Redesigning a minibinder against the regulator YhcF

The target was YhcF, a GntR-family DNA-binding transcriptional regulator from Bacillota, and the sequence used may be just one domain of it. The site was a hydrophobic patch formed by two helices and the loop between them, with charged residues around its rim.

Target sequence: MIKDIPIYLQISRYIENEILQGHLKAEDQVPSMNDFSRIMQVNPATAGKGLNALVDQGILFKKRGLGMFVSEEALAIIRQERKKRFMHTLLPEFILEAQQLDISMTELEQMIKEEYHAKND

Starting binder, 65 residues: GEEEEEDEEEERRALERVVAIARRFYAMKQNGEEISRDEIEEAARGLSPVARRHFLVLIRFIRLQ

Here is the predicted structure of the unmutated complex.
Amino acid sequence: MIKDIPIYLQISRYIENEILQGHLKAEDQVPSMNDFSRIMQVNPATAGKGLNALVDQGILFKKRGLGMFVSEEALAIIRQERKKRFMHTLLPEFILEAQQLDISMTELEQMIKEEYHAKND
Amino acid sequence: GEEEEEDEEEERRALERVVAIARRFYAMKQNGEEISRDEIEEAARGLSPVARRHFLVLIRFIRLQ
């Protein structure tokens, strides 16, 4: 999934995931656009687009001359945005596909229950 | 002061080494080679906490590529 999207979105979503997983915490410095550019040999503007989008959302903040850092609000912002996307995009797409495959509500409920328990274990 | 500038420059050089190592690992990954845990641990040896976190964030990204 992440491989099949533009590089700047891969970088944005990757940094968000590192924050969600606790690998990056408030006040931690994130890799710079130049770091990503040098590693992947892509235009710095492309890498910067991904990181700057996170700054615009308040997930990261800039310290002049030092780079970009995780904000105190980052985790809350990411969780709220991910829940909104879950409710407005993922869930409707899931329901539409289930309906197109003629999966009944009863079957769907059972499938969801089983999958949810499997991932919690 | 001069001590603070030297500390910042030393950390900057450490981060530059981290990027260079990560670029090598990215090239290996693109060639279908696997990056061993031993290689990651050796590259991370002696890094400051900041440089180590930086390195590991980059390495996890590379593994997704």

All structures and binding effects described here were computed, and nothing was measured.

The binder initially laid its first helix across target Ile39 and its third along target Tyr14 and Pro31. Each mutant was built on and compared with the incumbent, the best design so far. Residues belong to the binder unless identified as the target's.

The first mutant was p.Ser48Pro/p.His54Met. Ser48 lay in a loop without lasting target contact, while His54 rested on target Pro31 and hydrogen-bonded to target Asp35. Predicted affinity decreased. Met54 lay against target Gln29 and Pro31 without the hydrogen bond; either that loss or the proline's backbone constraint may have been responsible.

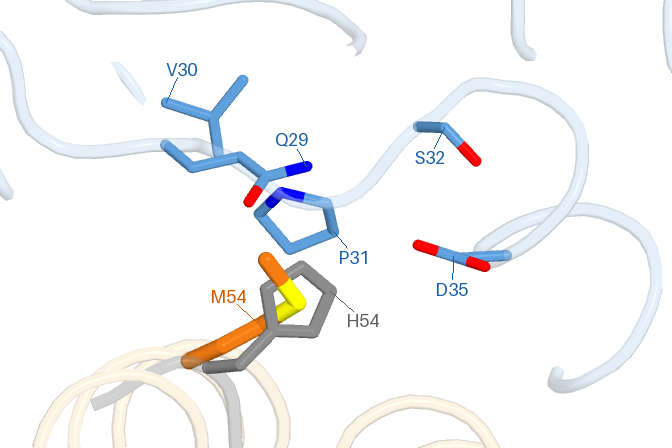
Replacement p.His54Met near target Pro31 and Asp35, with the old side chain gray, the new one orange and target residues blue. These views use one predicted model apiece and draw its polar contacts as dashes; the description keeps to bonds found in a majority of the models.

In p.Ser36Leu/p.Arg53Lys/p.His54Gln/p.Val57Ile, His54 changed along with noncontacting Ser36, Arg53 (salt-bridged to target Asp28) and Val57 (against target Tyr14, Leu24 and Pro31). The mutant ranked worse. Ile57 kept valine's contacts, but Lys53 retained only the salt bridge, and Gln54 bonded to the target's Gln29 backbone instead of its Asp35. Either polar change could have weakened the rim.

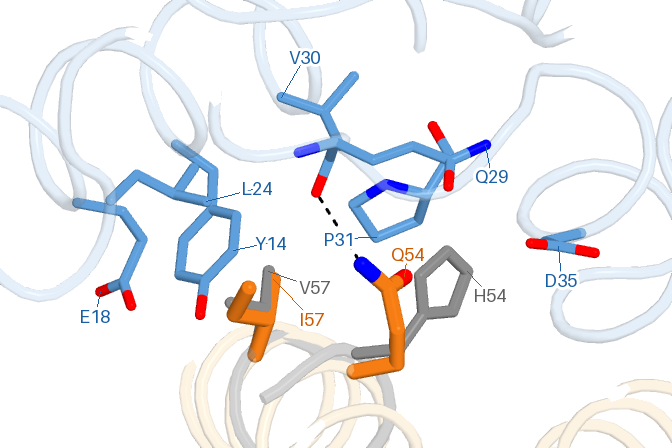
Replacements p.His54Gln/p.Val57Ile near target Tyr14, Gln29 and Pro31.

With p.Ser36Asn/p.Arg53Lys, the only contact residue altered was the partner of target Asp28. Computed binding went down. Lys53 preserved both packing and charge pairing, but Glu16 lost its salt bridge to target Arg38, perhaps reflecting a small shift in the pose.

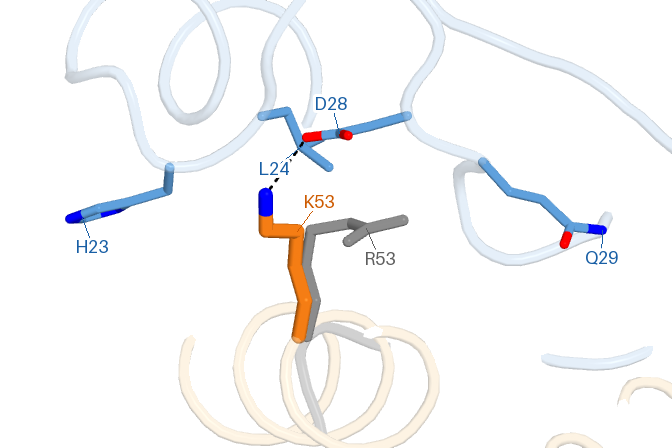
Replacement p.Arg53Lys beside target Asp28.

Next came p.Val19Asp/p.Arg23Thr/p.Leu56Phe/p.Arg60His. Val19 and Arg23 both touched target Ile39, and Leu56 grazed target Tyr14. Arg60 lay along that tyrosine, salt-bridged target Glu18 and hydrogen-bonded to target His23. Predicted affinity decreased sharply, and no reliable complex emerged. Burying a charge at position 19 and shortening Arg60 were both plausible causes.

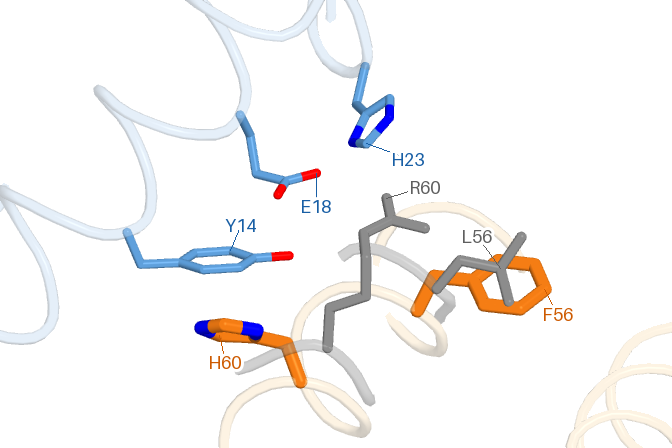
Replacements p.Leu56Phe/p.Arg60His near target Tyr14, Glu18 and His23.

The mutant p.Ala22Leu/p.Val57Phe/p.Arg60Met/p.Phe61Met revisited Val57 and Arg60, adding Ala22, which faced target Ile39, and Phe61, which sat among target Ile11, Tyr14, Phe36 and Met40. It ranked far worse and could not be placed with confidence. Crowding at 22 and 57 may have compounded the loss of a charge and an aromatic anchor.

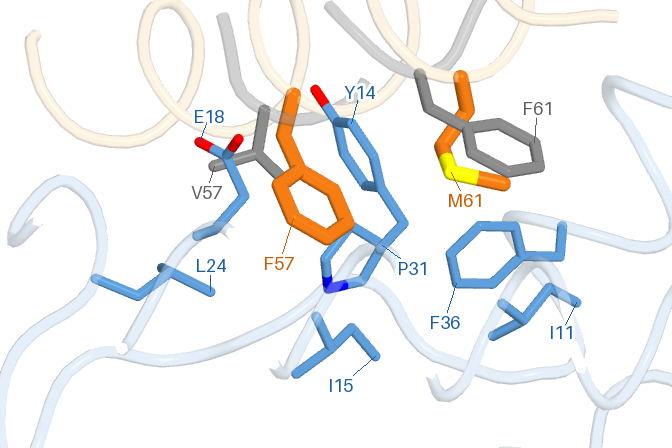
Replacements p.Val57Phe/p.Phe61Met among target Ile11, Tyr14, Leu24 and Phe36.

In p.Glu11Arg/p.His54Arg/p.Val57Ile, Glu11 had no stable partner, while the other two shared target Pro31. By the model, this mutant was less likely to bind. Arg54 salt-bridged target Asp35, but packing was lost between Ile57 and target Tyr14 and between Arg53 and target Asp28, possibly outweighing the new pair.

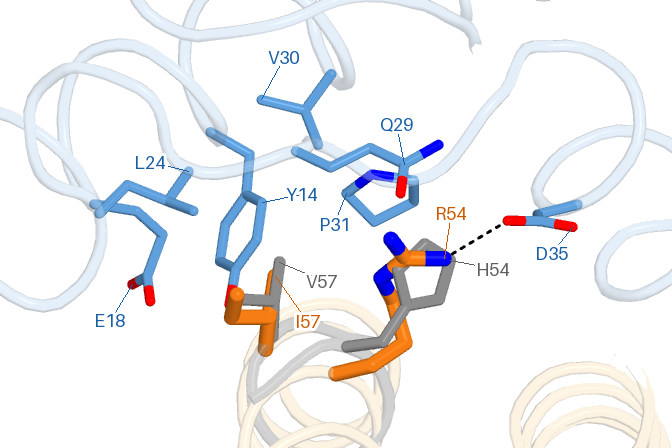
Replacements p.His54Arg/p.Val57Ile near target Tyr14, Pro31 and Asp35.

The same changes over target Pro31 joined one at a noncontacting loop position in p.Glu34Pro/p.His54Arg/p.Val57Ile. Computed binding went down. Arg54 again paired with target Asp35, while Arg53 and Arg60 lost packing against target Asp28 and Glu18 respectively. This suggested that another long, positive side chain disturbed its neighbors.

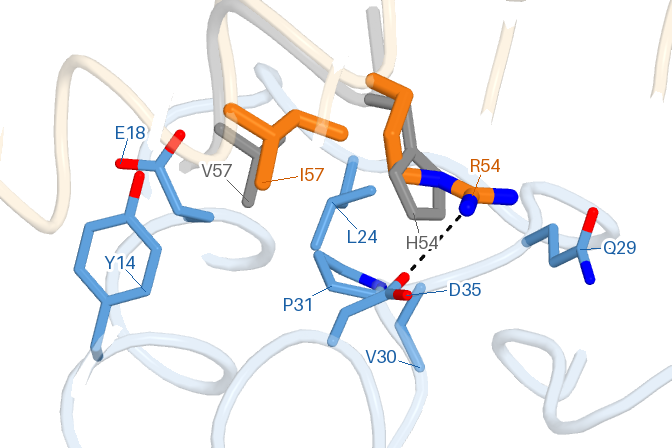
Replacements p.His54Arg/p.Val57Ile with target Glu18, Pro31 and Asp35.

In p.Glu6Met/p.Arg24Glu/p.His54Met, two first-helix residues without lasting contacts changed alongside the histidine bonded to target Asp35. The ranking was essentially unchanged. Met54 spread over target Gln29, Val30 and Pro31, perhaps offsetting the lost hydrogen bond and a broken bridge from Glu16 to target Arg38.

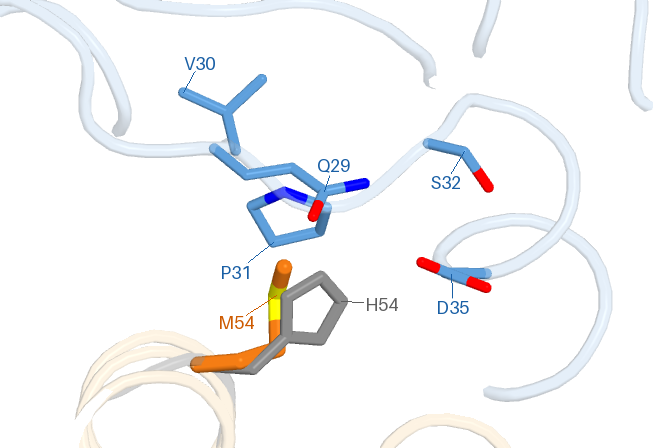
Replacement p.His54Met beside target Gln29, Val30 and Pro31.

The pair p.Glu39Asp/p.Ile62Val shortened Glu39, a second-helix residue with no target partner, and Ile62, which leaned on target Ile39. Predicted affinity increased, and this became the incumbent. Asp39 made no lasting contact and Val62 only brushed target Ile39, so the contacts did not explain the gain.

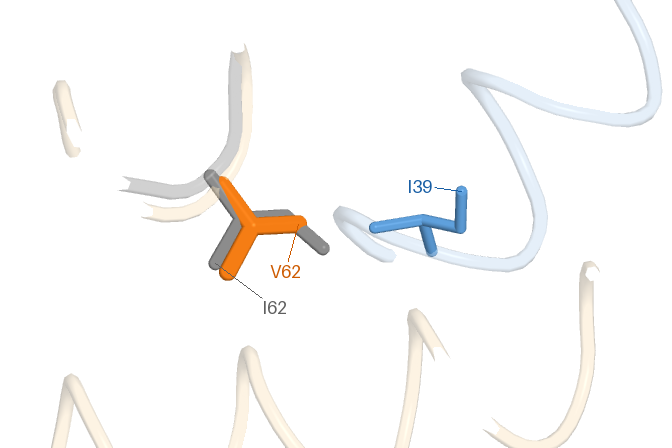
Replacement p.Ile62Val beside target Ile39.

On that background, p.Met28Ala/p.Arg53Lys/p.Phe55Leu altered two noncontacting hydrophobic residues and Arg53, which now held both target Asp28 and the backbone of target Gln29. It ranked worse. Lys53 kept only the salt bridge, and the smaller residues at 28 and 55 may also have loosened the binder's own packing.

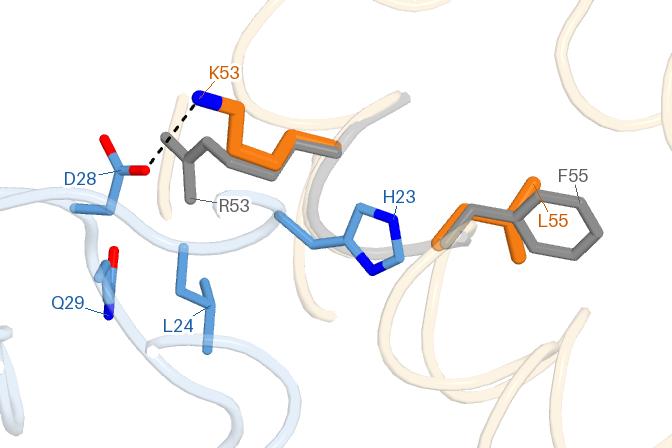
Replacements p.Arg53Lys/p.Phe55Leu with target Asp28 and Gln29.

Neither residue replaced in p.Gly1Asn/p.Glu11Arg touched the target consistently. Computed binding stayed about level, and the incumbent remained. Arg11 just reached target Gln29, apparently too lightly to matter.

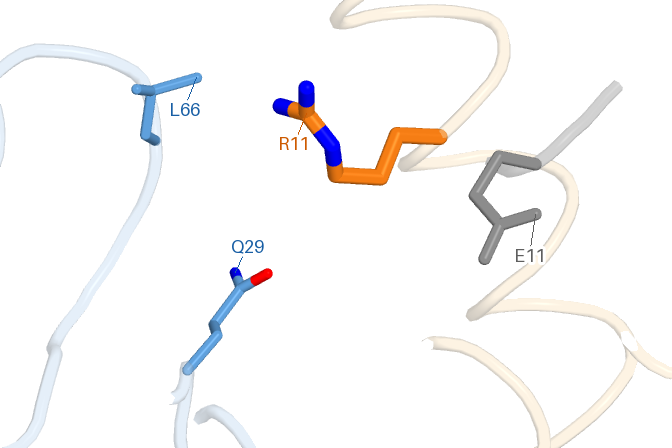
Replacement p.Glu11Arg near target Gln29 and Leu66.

The mutant p.Phe61Trp/p.Leu64Phe enlarged Phe61, in its hydrophobic pocket, and Leu64, on target Tyr14. Predicted affinity decreased. Trp61 additionally reached target Ile7 and Gln10, and Phe64 turned to target Met1 and Lys3. However, neither Phe64 nor Arg60 now lay against target Tyr14, suggesting that covering this ring mattered more than extending the interface.

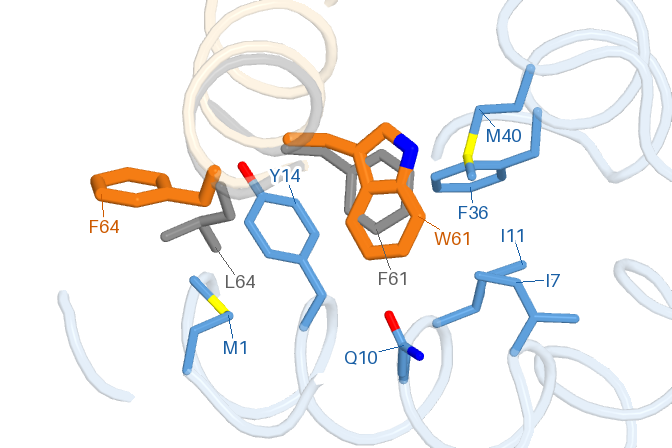
Replacements p.Phe61Trp/p.Leu64Phe among target Met1, Ile7, Tyr14 and Phe36.

In p.Val19Leu/p.Ala22Tyr/p.Gln65Ser, two small residues against target Ile39 grew, and terminal Gln65, then making a backbone hydrogen bond with target Lys3, shrank. Computed binding went down steeply, leaving the pose uncertain. The larger side chains probably kept the first helix from lying close to the target.

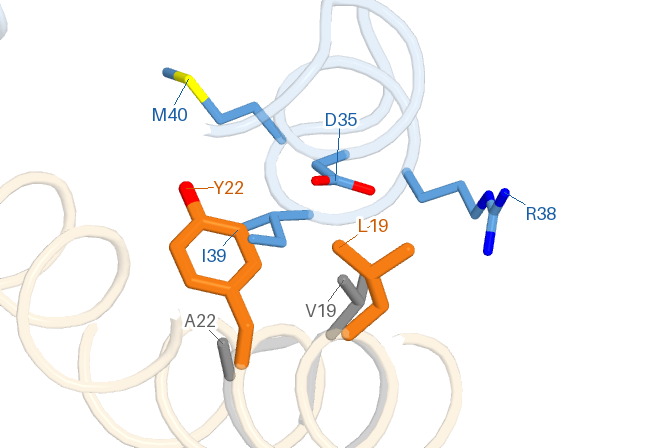
Replacements p.Val19Leu/p.Ala22Tyr, laid onto the earlier design's pose, near target Asp35, Arg38 and Ile39.

The mutant p.Gly1Asn/p.Glu11Arg/p.Ala27Val changed only residues lacking stable target contacts. It ranked better, and all three replacements were carried forward. Arg11 grazed target Gln29 and Leu66, and Arg23 gained a hydrogen bond to the backbone of target Ile39. Since the first two replacements had been neutral together, Val27 appeared to make the difference. It had no target partner itself, but may have adjusted the helix carrying Arg23, one turn away.

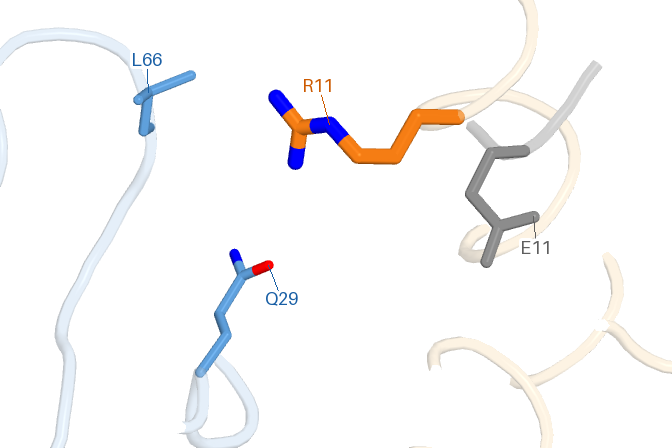
Replacement p.Glu11Arg with target Gln29 and Leu66.

Then p.Val19Ala/p.Leu56Val/p.Val62Ala/p.Gln65Glu trimmed Val19, nestled against target Asp35, Arg38 and Ile39, and two marginal contact residues, while adding a charge where Gln65 met target Met40. The model made it far less likely to bind and found no dependable pose. Lost hydrophobic packing was a reasonable explanation, though no replacement was isolated.

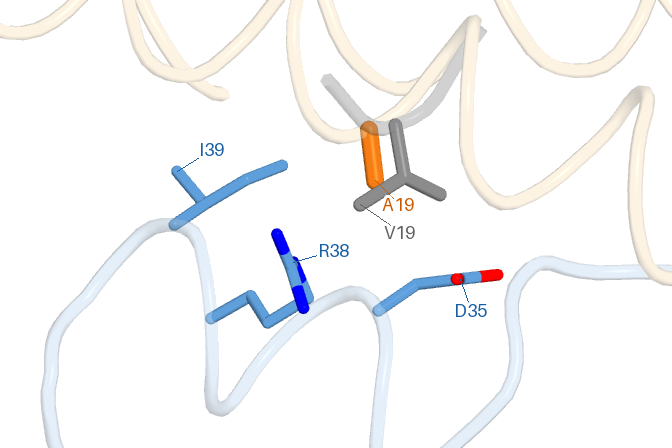
Replacement p.Val19Ala beside target Asp35, Arg38 and Ile39.

In p.Glu8Ile/p.Glu16Asp/p.His54Met/p.Val57Ile, Glu8 and Glu16 had only skimmed target Leu66 and Arg38 respectively. His54 still bonded to target Asp35, and Val57 covered target Leu24 and Pro31. Predicted affinity increased, making this the incumbent.

Ile8 settled against target Leu66, Met54 covered target Gln29, Val30 and Pro31, and Ile57 kept valine's contacts. Asp16 sat near the like charge of target Asp35, but Arg12 gained a salt bridge to that residue. Added hydrophobic packing and the new bridge plausibly outweighed the repulsion. Met54 and Ile57 had each appeared earlier in mutants that brought no gain, so the credit belonged to the combination.

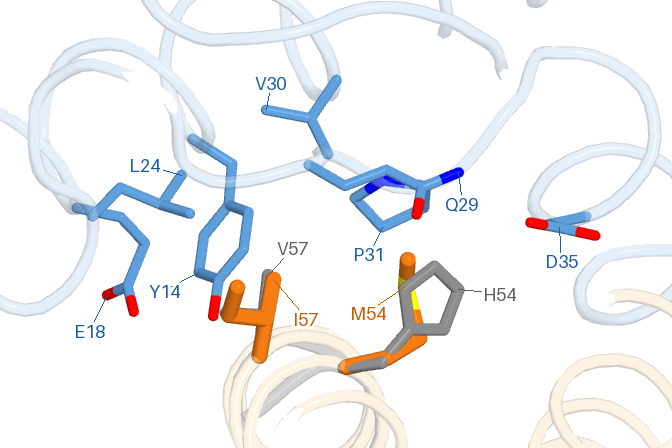
Replacements p.His54Met/p.Val57Ile near target Leu24, Gln29, Val30 and Pro31.

The mutant p.Arg11Leu/p.Ile57Trp/p.Arg60His/p.Gln65Val replaced Arg11, now hydrogen-bonded to target Gln29, Ile57 on target Leu24 and Pro31, Arg60 at target Glu18, and loosely engaged Gln65. It ranked far worse, with no trustworthy pose. Tryptophan may have been too bulky, and the shorter, mostly neutral histidine was unlikely to sustain the salt bridge.

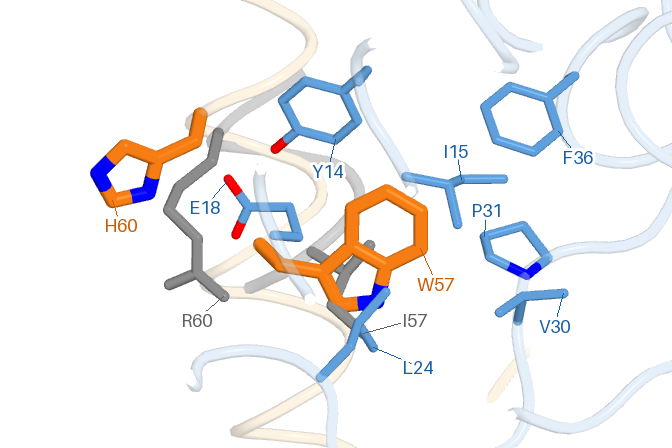
Replacements p.Ile57Trp/p.Arg60His near target Tyr14, Glu18 and Leu24.

With p.Met54Leu/p.Arg60Ile, branched hydrophobic residues replaced the methionine on the target's loop and the arginine spanning target Tyr14, Glu18 and His23. Predicted affinity decreased greatly, and the binder's placement became uncertain. Isoleucine could supply neither of arginine's polar interactions, making it the likelier cause, although Leu54 was never tested separately.

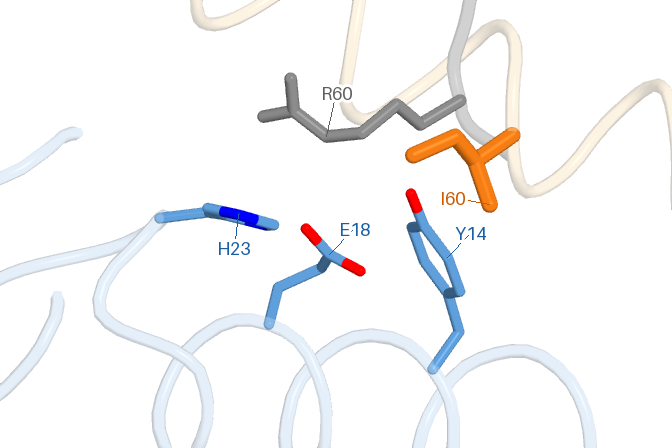
Replacement p.Arg60Ile beside target Tyr14, Glu18 and His23.

In p.Ala22Leu/p.Met54Phe/p.Leu58Tyr/p.Arg60Val, the first three positions had together covered target Pro31 and Ile39, while Arg60 held target Glu18 and His23. Computed binding went down heavily, and no convincing complex formed. Overfilling the patch and removing the arginine could both have contributed.

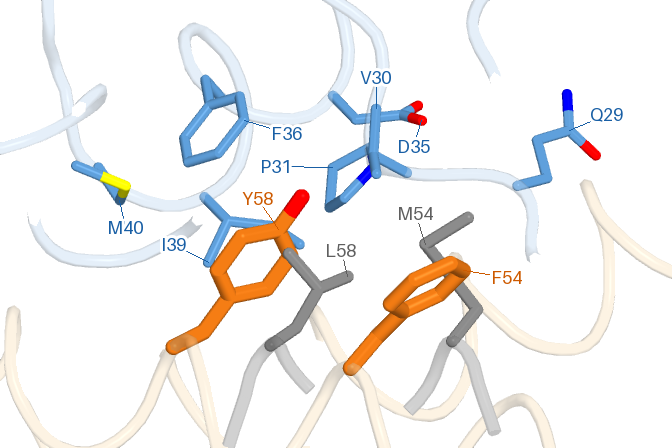
Replacements p.Met54Phe/p.Leu58Tyr among target Pro31, Phe36 and Ile39.

The best design overall was therefore p.Gly1Asn/p.Glu8Ile/p.Glu11Arg/p.Glu16Asp/p.Ala27Val/p.Glu39Asp/p.His54Met/p.Val57Ile/p.Ile62Val. It ranked far better than the start and had a confidently predicted interface.

Final binder: NEEEEEDIEERRRALDRVVAIARRFYVMKQNGEEISRDDIEEAARGLSPVARRMFLILIRFVRLQ

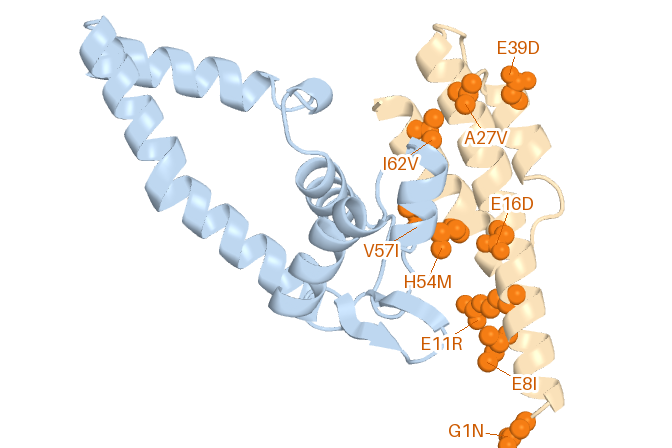
The whole final complex, with the target pale blue, the binder pale orange and side chains that differ from the start as orange spheres.

The predictions favored a closely fitted hydrophobic center: Phe61 among target Ile11, Tyr14, Phe36 and Met40, Leu64 on target Tyr14, and medium-sized aliphatic residues at 57 and 58 over target Pro31. Small Val19 and Ala22, together with Arg23 and Tyr26, surrounded target Ile39. The best combination also placed Ile8 on target Leu66 and flexible Met54 along the target's loop, with Val27 apparently helping indirectly.

At the rim, the predictions favored arginines facing acids: Arg60 at target Glu18, Arg53 at target Asp28 and Arg12 at target Asp35. Every mutant that replaced Arg60 or Val19, enlarged Ala22 or put an aromatic residue at 57 ranked far worse, and those carrying Lys53, Arg54 or Trp61 with Phe64 ranked worse. Those replacements always came with others, so their individual costs remained uncertain, but they were the ones the predictions suggested avoiding.